Biochemist: The target is an ACT domain-containing protein from Candidatus Uhrbacteria: MASECVVKAIMKDITIIENDRPGLLASICSAFGRESINIKRFTAHGVGGKAVLTLGVTDPERALRVLRDNQINAVVDHVLIVKLDDKPGALADITLKLKDAGCNLKTAYIVGRNGLQVFVAVSVDEPQRAEMVLGDIIVSEG

The starting minibinder is: SRSSDPAWSFSLEVDDEGKVTVGLGVPEPEDDGEDLDKAIILAREMIAFLRFQINNPNVSEEEREGFREALEPAEELLEEYERRRA

The predicted pose of the binder on its target:
Amino acid sequence: MASECVVKAIMKDITIIENDRPGLLASICSAFGRESINIKRFTAHGVGGKAVLTLGVTDPERALRVLRDNQINAVVDHVLIVKLDDKPGALADITLKLKDAGCNLKTAYIVGRNGLQVFVAVSVDEPQRAEMVLGDIIVSEG
Amino acid sequence: SRSSDPAWSFSLEVDDEGKVTVGLGVPEPEDDGEDLDKAIILAREMIAFLRFQINNPNVSEEEREGFREALEPAEELLEEYERRRA
């Protein structure tokens, strides 16, 4: 696969916060299976009686409709996947760079590591501007 | 912090080559039945998810094989939990 094919894309992650209950995961998976939604990343955890789910899907607009039709409230974040050196201050450096460009970093979480590099999903309020500012470190695969 | 540790976790990631990595984190089940029942429920949900993805026409054959490979250890884990319940 050519490195040019991993050039920047603004991705939409879907976040679901629900009361932690038996069958929640199964109901979401069943609804997505019926609609043939392709899931690339799925994390979920239970904290304090809540289930927090984050979905990386190939068709987020369809996924949102499916969730809404099944009475599941979800939000969409515009996320960029960035490649950082795995050392202290790397995230702070991009946070400052975004701030200087008028972008607010809302959330960030690690999605992978590769040798001495860490891949971080960042949620921003101005995704096009953030893409321009962070261009050389953005990756498309997550 | 230990106070922020999740009570359970589920993760799945599909890489560019179609390799599927799954993880299930539950409290270590005790013999009192409640934690074991919760672990059984979560294992069944993981298996159901994997089976839906195996039958998903929109996944590639490489991804489908990755889901199949992940299904087998998930089924073995469920069988172990059910055996401990008996």
């Amino acid at each position: 696969m050519a490195s040019e094919c991993v050039v920047k894309a603004i991705m939409k992650d879907i976040t679901i916060i629900e009361n932690d209950r038996p069958g929640l995961l199964a109901s979401i998976c069943s609804a997505f299976g019926r609609e043939s939604i392709n899931i690339k990343r799925f994390t979920a955890h239970g904290v304090g009686g809540k289930a927090v789910l984050t979905l990386g899907v190939t068709d987020p607009e369809r996924a949102l409709r499916v969730l809404r039709d099944n009475q599941i409230n979800a939000v969409v974040d515009h996320v960029l996947i960035v490649k950082l050196d795995d050392k202290p201050g790397a995230l702070a450096d991009i946070t400052l760079k975004l701030k200087d460009a008028g972008c607010n970093l809302k959330t960030a979480y690690i999605v992978g590591r590769n040798g001495l590099q860490v891949f971080v999903a960042v949620s921003v309020d101005e995704p096009q501007r953030a893409e321009m500012v962070l261009g050389d470190i953005i990756v498309s695969e997550g | 912090s230990r106070s922020s540790d999740p009570a359970w976790s589920f993760s799945l990631e599909v890489d560019d080559e179609g390799k599927v990595t799954v993880g299930l984190g539950v409290p270590e089940p005790e013999d009192d039945g409640e934690d074991l029942d919760k672990a059984i429920i979560l294992a069944r949900e993981m298996i159901a998810f994997l089976r839906f993805q195996i039958n998903n026409p929109n996944v590639s054959e490489e991804e489908r094989e990755g889901f199949r490979e992940a299904l087998e250890p998930a089924e073995e884990l469920l069988e172990e939990y059910e055996r401990r319940r008996a």

Structural biologist: However plausible, the structures and binding effects here are computed, not measured.

Biochemist: Binder F10 rests against target L25 and F42 and pairs backbones with A44, while binder I41 grazes target P22. In the model, does F10H+I41L tighten or loosen the complex?

Structural biologist: It loosens the modelled complex, and no reliable pose emerges. Polar histidine may suit that greasy patch poorly, though I41L could contribute.

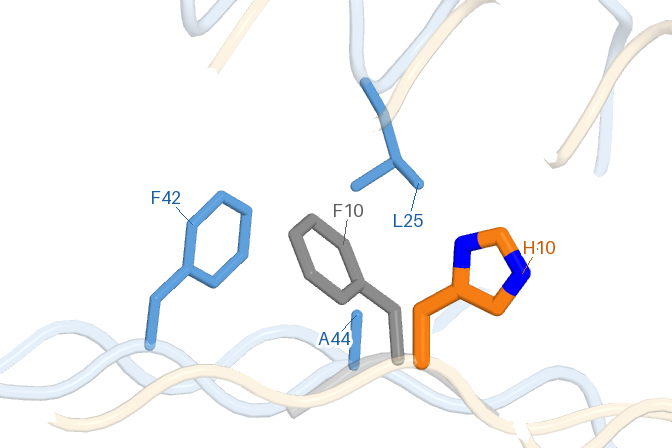
F10H overlaid on the earlier pose near target L25, F42 and A44, with the old side chain gray, the new orange and the target blue. In every panel, a dashed line is a polar contact in that particular model; the text counts only contacts that most of the models share.

Biochemist: Binder A7 and W8 both pair backbones with target G46. W8 also hydrogen-bonds to target D20 and contacts A44, H45 and A51. Is A7S+W8N predicted to be neutral for binding?

Structural biologist: No, it's detrimental, and the placement becomes uncertain. Losing the broad indole is a likely cause, but the substitutions aren't separated.

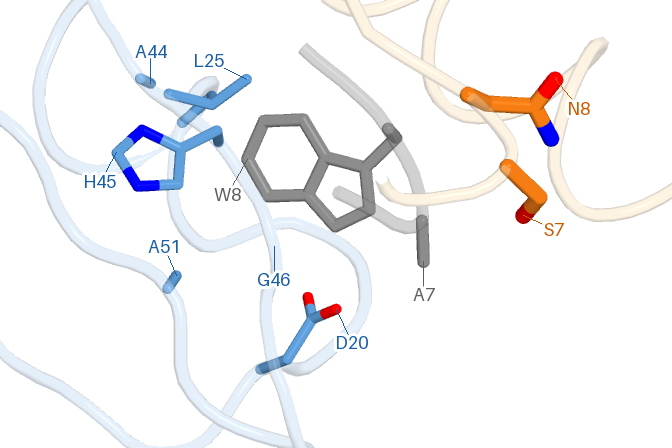
A7S+W8N overlaid on the earlier pose near target D20, H45 and G46.

Biochemist: Binder N56 touches target S36 and hydrogen-bonds to the I37 backbone; binder V59 skims target N38. Say whether N56L+V59Y raises predicted binding.

Structural biologist: It doesn't; binding is about flat, so the starting design stays. The leucine meets target G33, while the tyrosine contacts N38 and hydrogen-bonds to the I39 backbone. Gains may offset losses.

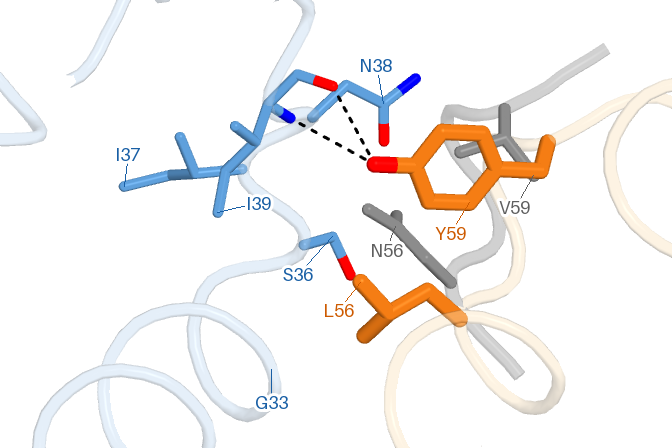
N56L+V59Y with target G33, S36, I37, N38 and I39.

Biochemist: Binder S11 brushes target F42 and T43, and binder F52 lies against target C29, S30 and G33. Does S11T+F52T do anything to modelled binding?

Structural biologist: Yes, it strengthens it greatly, and this mutant becomes the current lead. Binder T11 contacts target T43, and T52 touches target C29. Binder Q53 now hydrogen-bonds to the target's I37 and I39 backbones. Removing a bulky ring may let the first helix settle closer, though either substitution could be responsible.

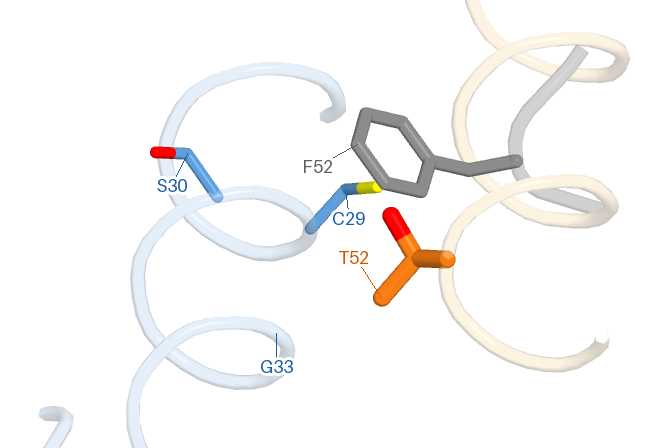
F52T with target C29, S30 and G33.

Biochemist: Binder E13 grazes target K40 and R41; binder N56 touches target S36 and hydrogen-bonds to I37 and N38. Compared with the current lead, does E13Q+N56D improve predicted binding?

Structural biologist: No, it declines sharply, with no trustworthy pose. Aspartate's side chain can't donate hydrogen bonds as asparagine's does, which may matter, as may removing a negative charge near two basic residues.

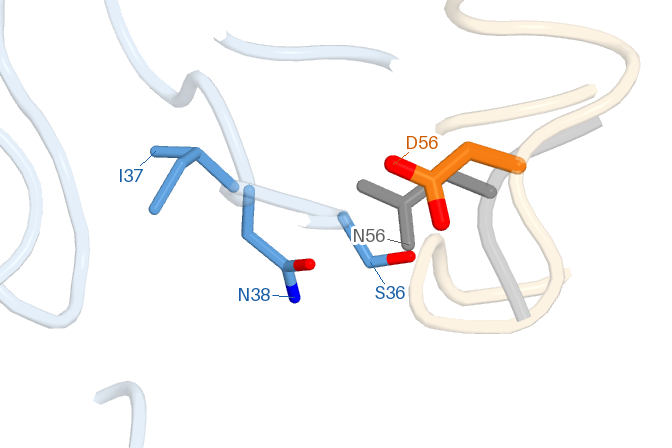
N56D overlaid on the earlier pose near target S36, I37 and N38.

Biochemist: F49, in the binder's first helix, contacts target C29, I39 and F42. Does F49L tighten or loosen the computed complex?

Structural biologist: It tightens it and joins the current lead. Leucine keeps target C29 and F42 but gives up I39. A smaller hydrophobic side chain perhaps fits with less crowding.

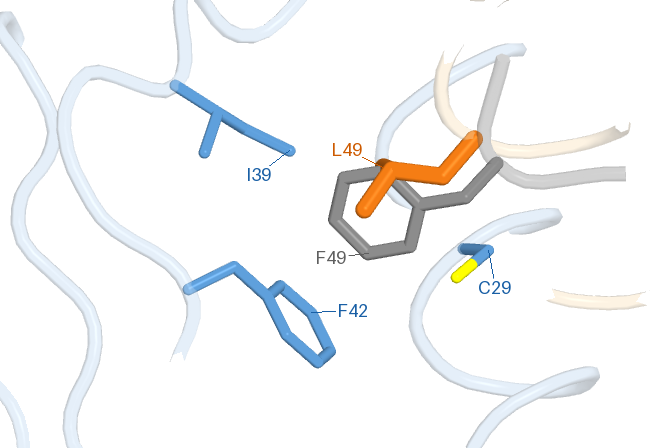
F49L with target C29, I39 and F42.

Biochemist: Binder W8 hydrogen-bonds to target D20 and now spans L25, A44, H45, G46 and A51. Is W8S neutral in the model?

Structural biologist: No, it's highly detrimental. Serine hardly reaches the target, binder P6 and A7 lose their contacts, and a salt bridge from binder K38 to target D20 disappears. The indole seems to anchor this whole region.

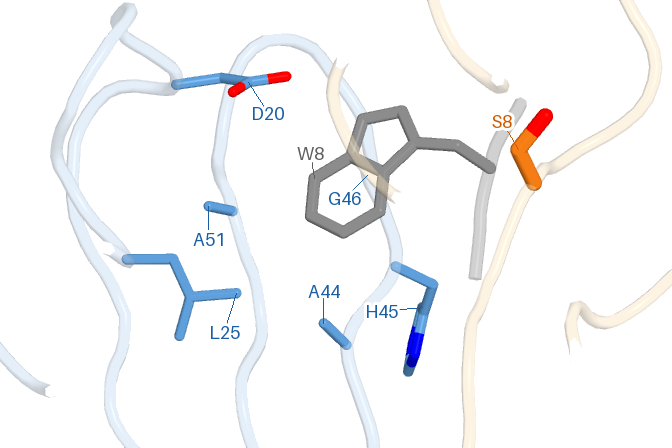
W8S with target D20, L25, H45 and G46.

Biochemist: F10, on the binder's first strand, covers target L25 and F42. Say whether F10T raises computed binding.

Structural biologist: It doesn't; it lowers it. Backbone pairing with target A44 survives and binder E45 gains target G23, but both hydrophobic contacts of F10 go. Threonine is probably too short to replace the ring.

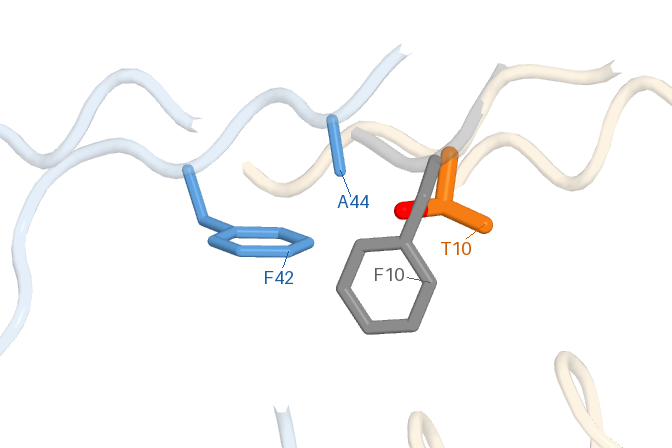
F10T near target F42 and A44, with the old binder overlaid on the new pose.

Biochemist: Binder L12 pairs backbones with target F42, and binder E13 lightly touches target K40, R41 and V111. Does L12R+E13M affect predicted binding at all?

Structural biologist: Yes, it weakens it severely, leaving no dependable pose. Adding positive charge and removing negative charge near target K40 and R41 may cause repulsion.

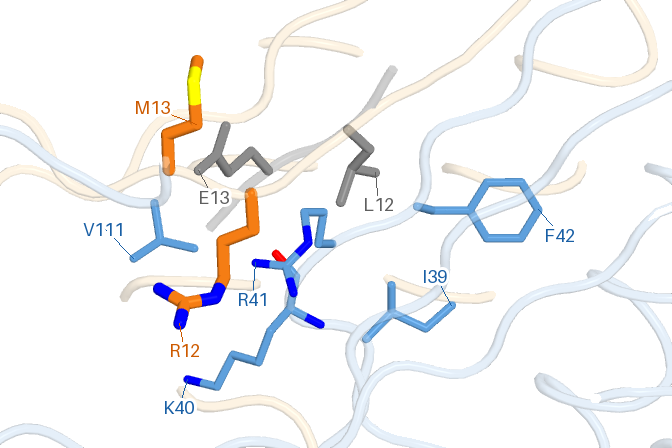
L12R+E13M overlaid on the earlier pose near target K40, R41 and F42.

Biochemist: Binder L49 contacts target C29 and F42, while binder Q53 hydrogen-bonds to the target's I37 and I39 backbones. Is L49I+Q53I expected to bind better than the current lead?

Structural biologist: No, far worse. The pose shifts: binder I49 meets target L25, A26 and C29, and binder I53 also meets C29. Losing glutamine's hydrogen bonds probably hurts, though altered branching at position 49 may too.

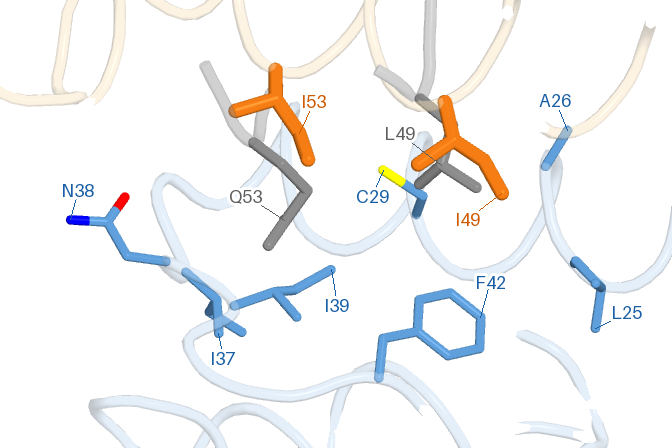
L49I+Q53I with target L25, C29, I37, I39 and F42.

Biochemist: Binder L12 holds target F42 through its backbone, and binder E63 forms a salt bridge with target K40. Does L12Y+E63A tighten or loosen the modelled complex?

Structural biologist: It loosens it. Tyrosine adds packing against target I39 and F42 and a hydrogen bond to the I39 backbone, but the salt bridges to K40 and D20 vanish, and binder F10 leaves target L25. The losses apparently outweigh the gains.

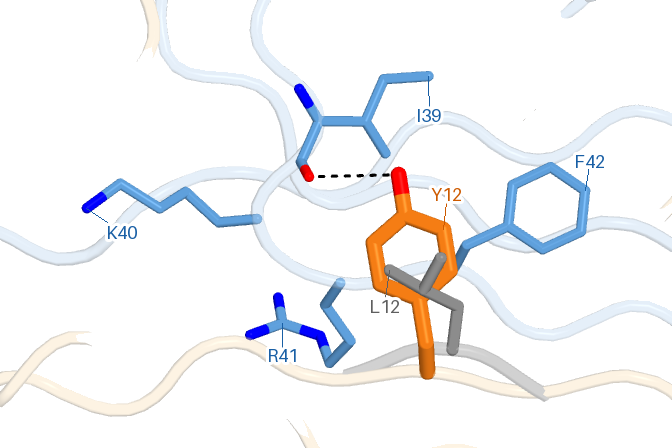
L12Y near target I39 and F42, with the old binder overlaid on the new pose.

Biochemist: Binder S3, in a loop, and V22, on the second strand, have no lasting target contact. Is S3A+V22T neutral for predicted binding?

Structural biologist: No, it's beneficial, and both enter the current lead. Neither new residue steadily touches the target, so the contacts don't explain the gain.

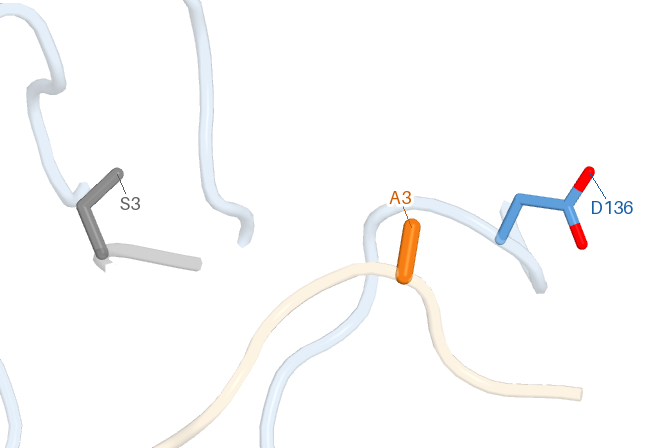
S3A and target D136, with the old binder overlaid on the new pose.

Biochemist: Binder L24 has no stable target partner, while binder K38 pairs with target D20. Say whether L24I+K38R raises modelled binding.

Structural biologist: It doesn't; binding is roughly level, and the current lead stands. Isoleucine stays off the interface and arginine keeps the salt bridge, suggesting either positive side chain serves.

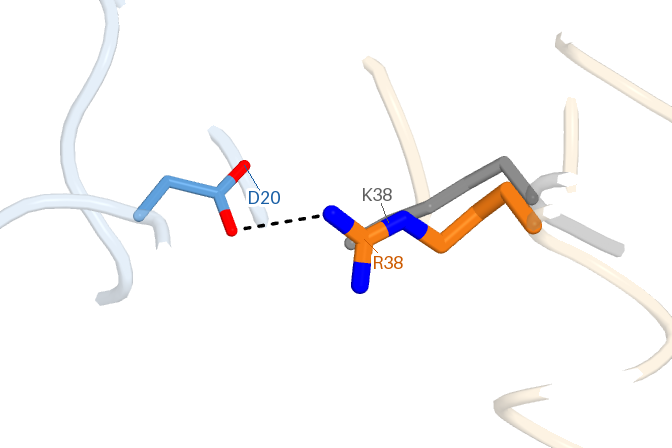
K38R with target D20.

Biochemist: Binder W8 fills the site around target D20 and H45, and binder F10 sits on target L25 and F42. Does W8S+F10M do anything to computed binding?

Structural biologist: Yes, it weakens it greatly. Methionine keeps the phenylalanine's partners, but serine makes only glancing contact, the pose shifts, and binder A7 and K38 lose their bonds. That resembles W8S alone, making it the likely main cause.

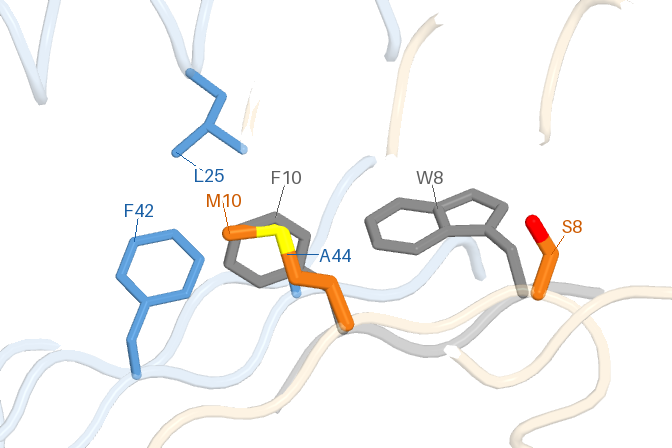
W8S+F10M near target L25, F42 and A44, with the old binder overlaid on the new pose.

Biochemist: Binder W8 reaches target L25 and A51 as well as D20, while binder S9 skims target A44 and H45. Against the current lead, does W8Y+S9L improve predicted binding?

Structural biologist: No, it falls steeply. Tyrosine keeps the hydrogen bond to target D20 but misses L25 and A51, and leucine contacts H45. A single ring may be too small, although S9L could share the blame.

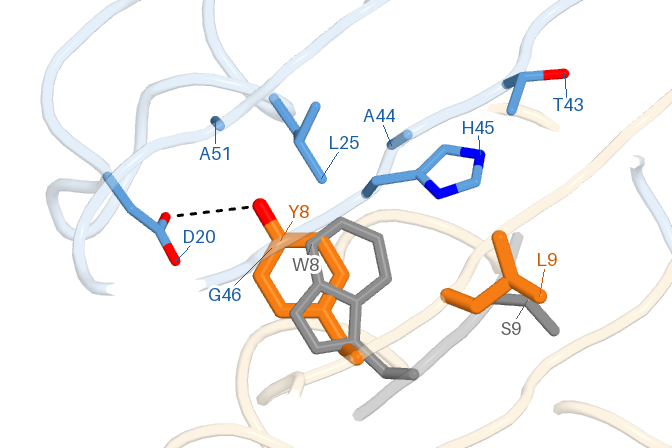
W8Y+S9L with target D20, L25, H45 and A51.

Biochemist: With binder F10 lying against target L25 and F42, does F10M alone tighten or loosen the modelled complex?

Structural biologist: It loosens it. Methionine retains the same partners, while contacts elsewhere are both gained and lost, so the cause isn't clear. A rigid, flat ring may fit better than a flexible chain.

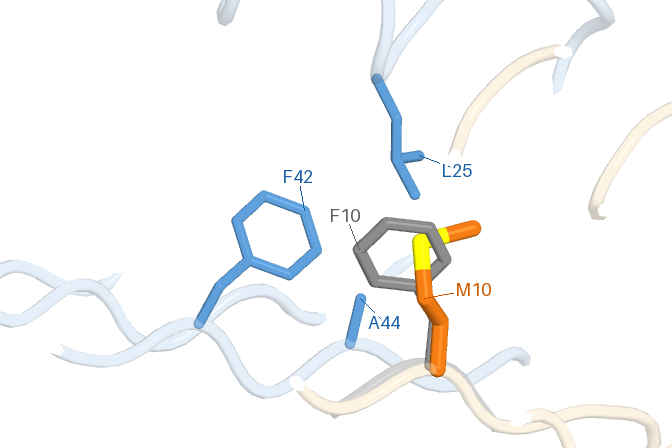
F10M with target L25, F42 and A44.

Biochemist: Which design comes out best overall?

Structural biologist: The one carrying S3A+S11T+V22T+F49L+F52T. It is predicted to bind far better than the start, with a confidently modelled interface: SRASDPAWSFTLEVDDEGKVTTGLGVPEPEDDGEDLDKAIILAREMIALLRTQINNPNVSEEEREGFREALEPAEELLEEYERRRA

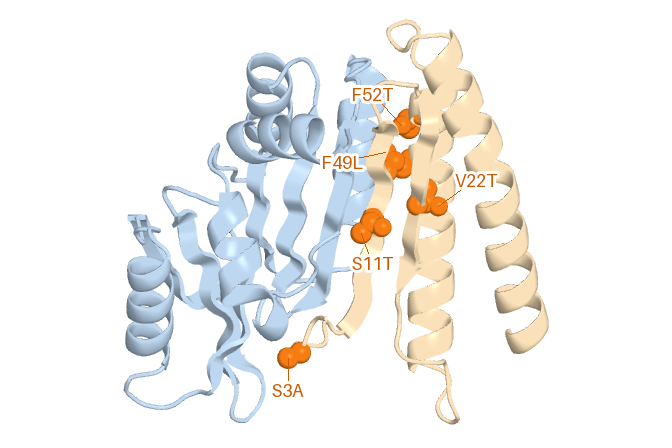
The final complex, with the target pale blue, the binder pale orange and the changed side chains as orange spheres.

Biochemist: What does this target want from a binder?

Structural biologist: The predictions favor a strand, binder positions 7 to 14, pairing backbones with target K40, F42, A44 and G46. It carries tryptophan at 8, for broad packing and a hydrogen bond to target D20, and phenylalanine at 10, over target L25 and F42.

On the binder's first helix, they favor leucine at 49 and, alongside T11 on the strand, a small threonine at 52. The amides of binder Q53, N56 and N58 bond to the target loop from S36 to I39. A positive side chain at 38 and a negative one at 63 complement target D20 and K40.

They argue against shrinking binder W8 or F10, or keeping phenylalanine at 49. Less certainly, since those substitutions come in pairs, they disfavor arginine at 12, isoleucine at 53, aspartate at 56 and losing the charge at 63.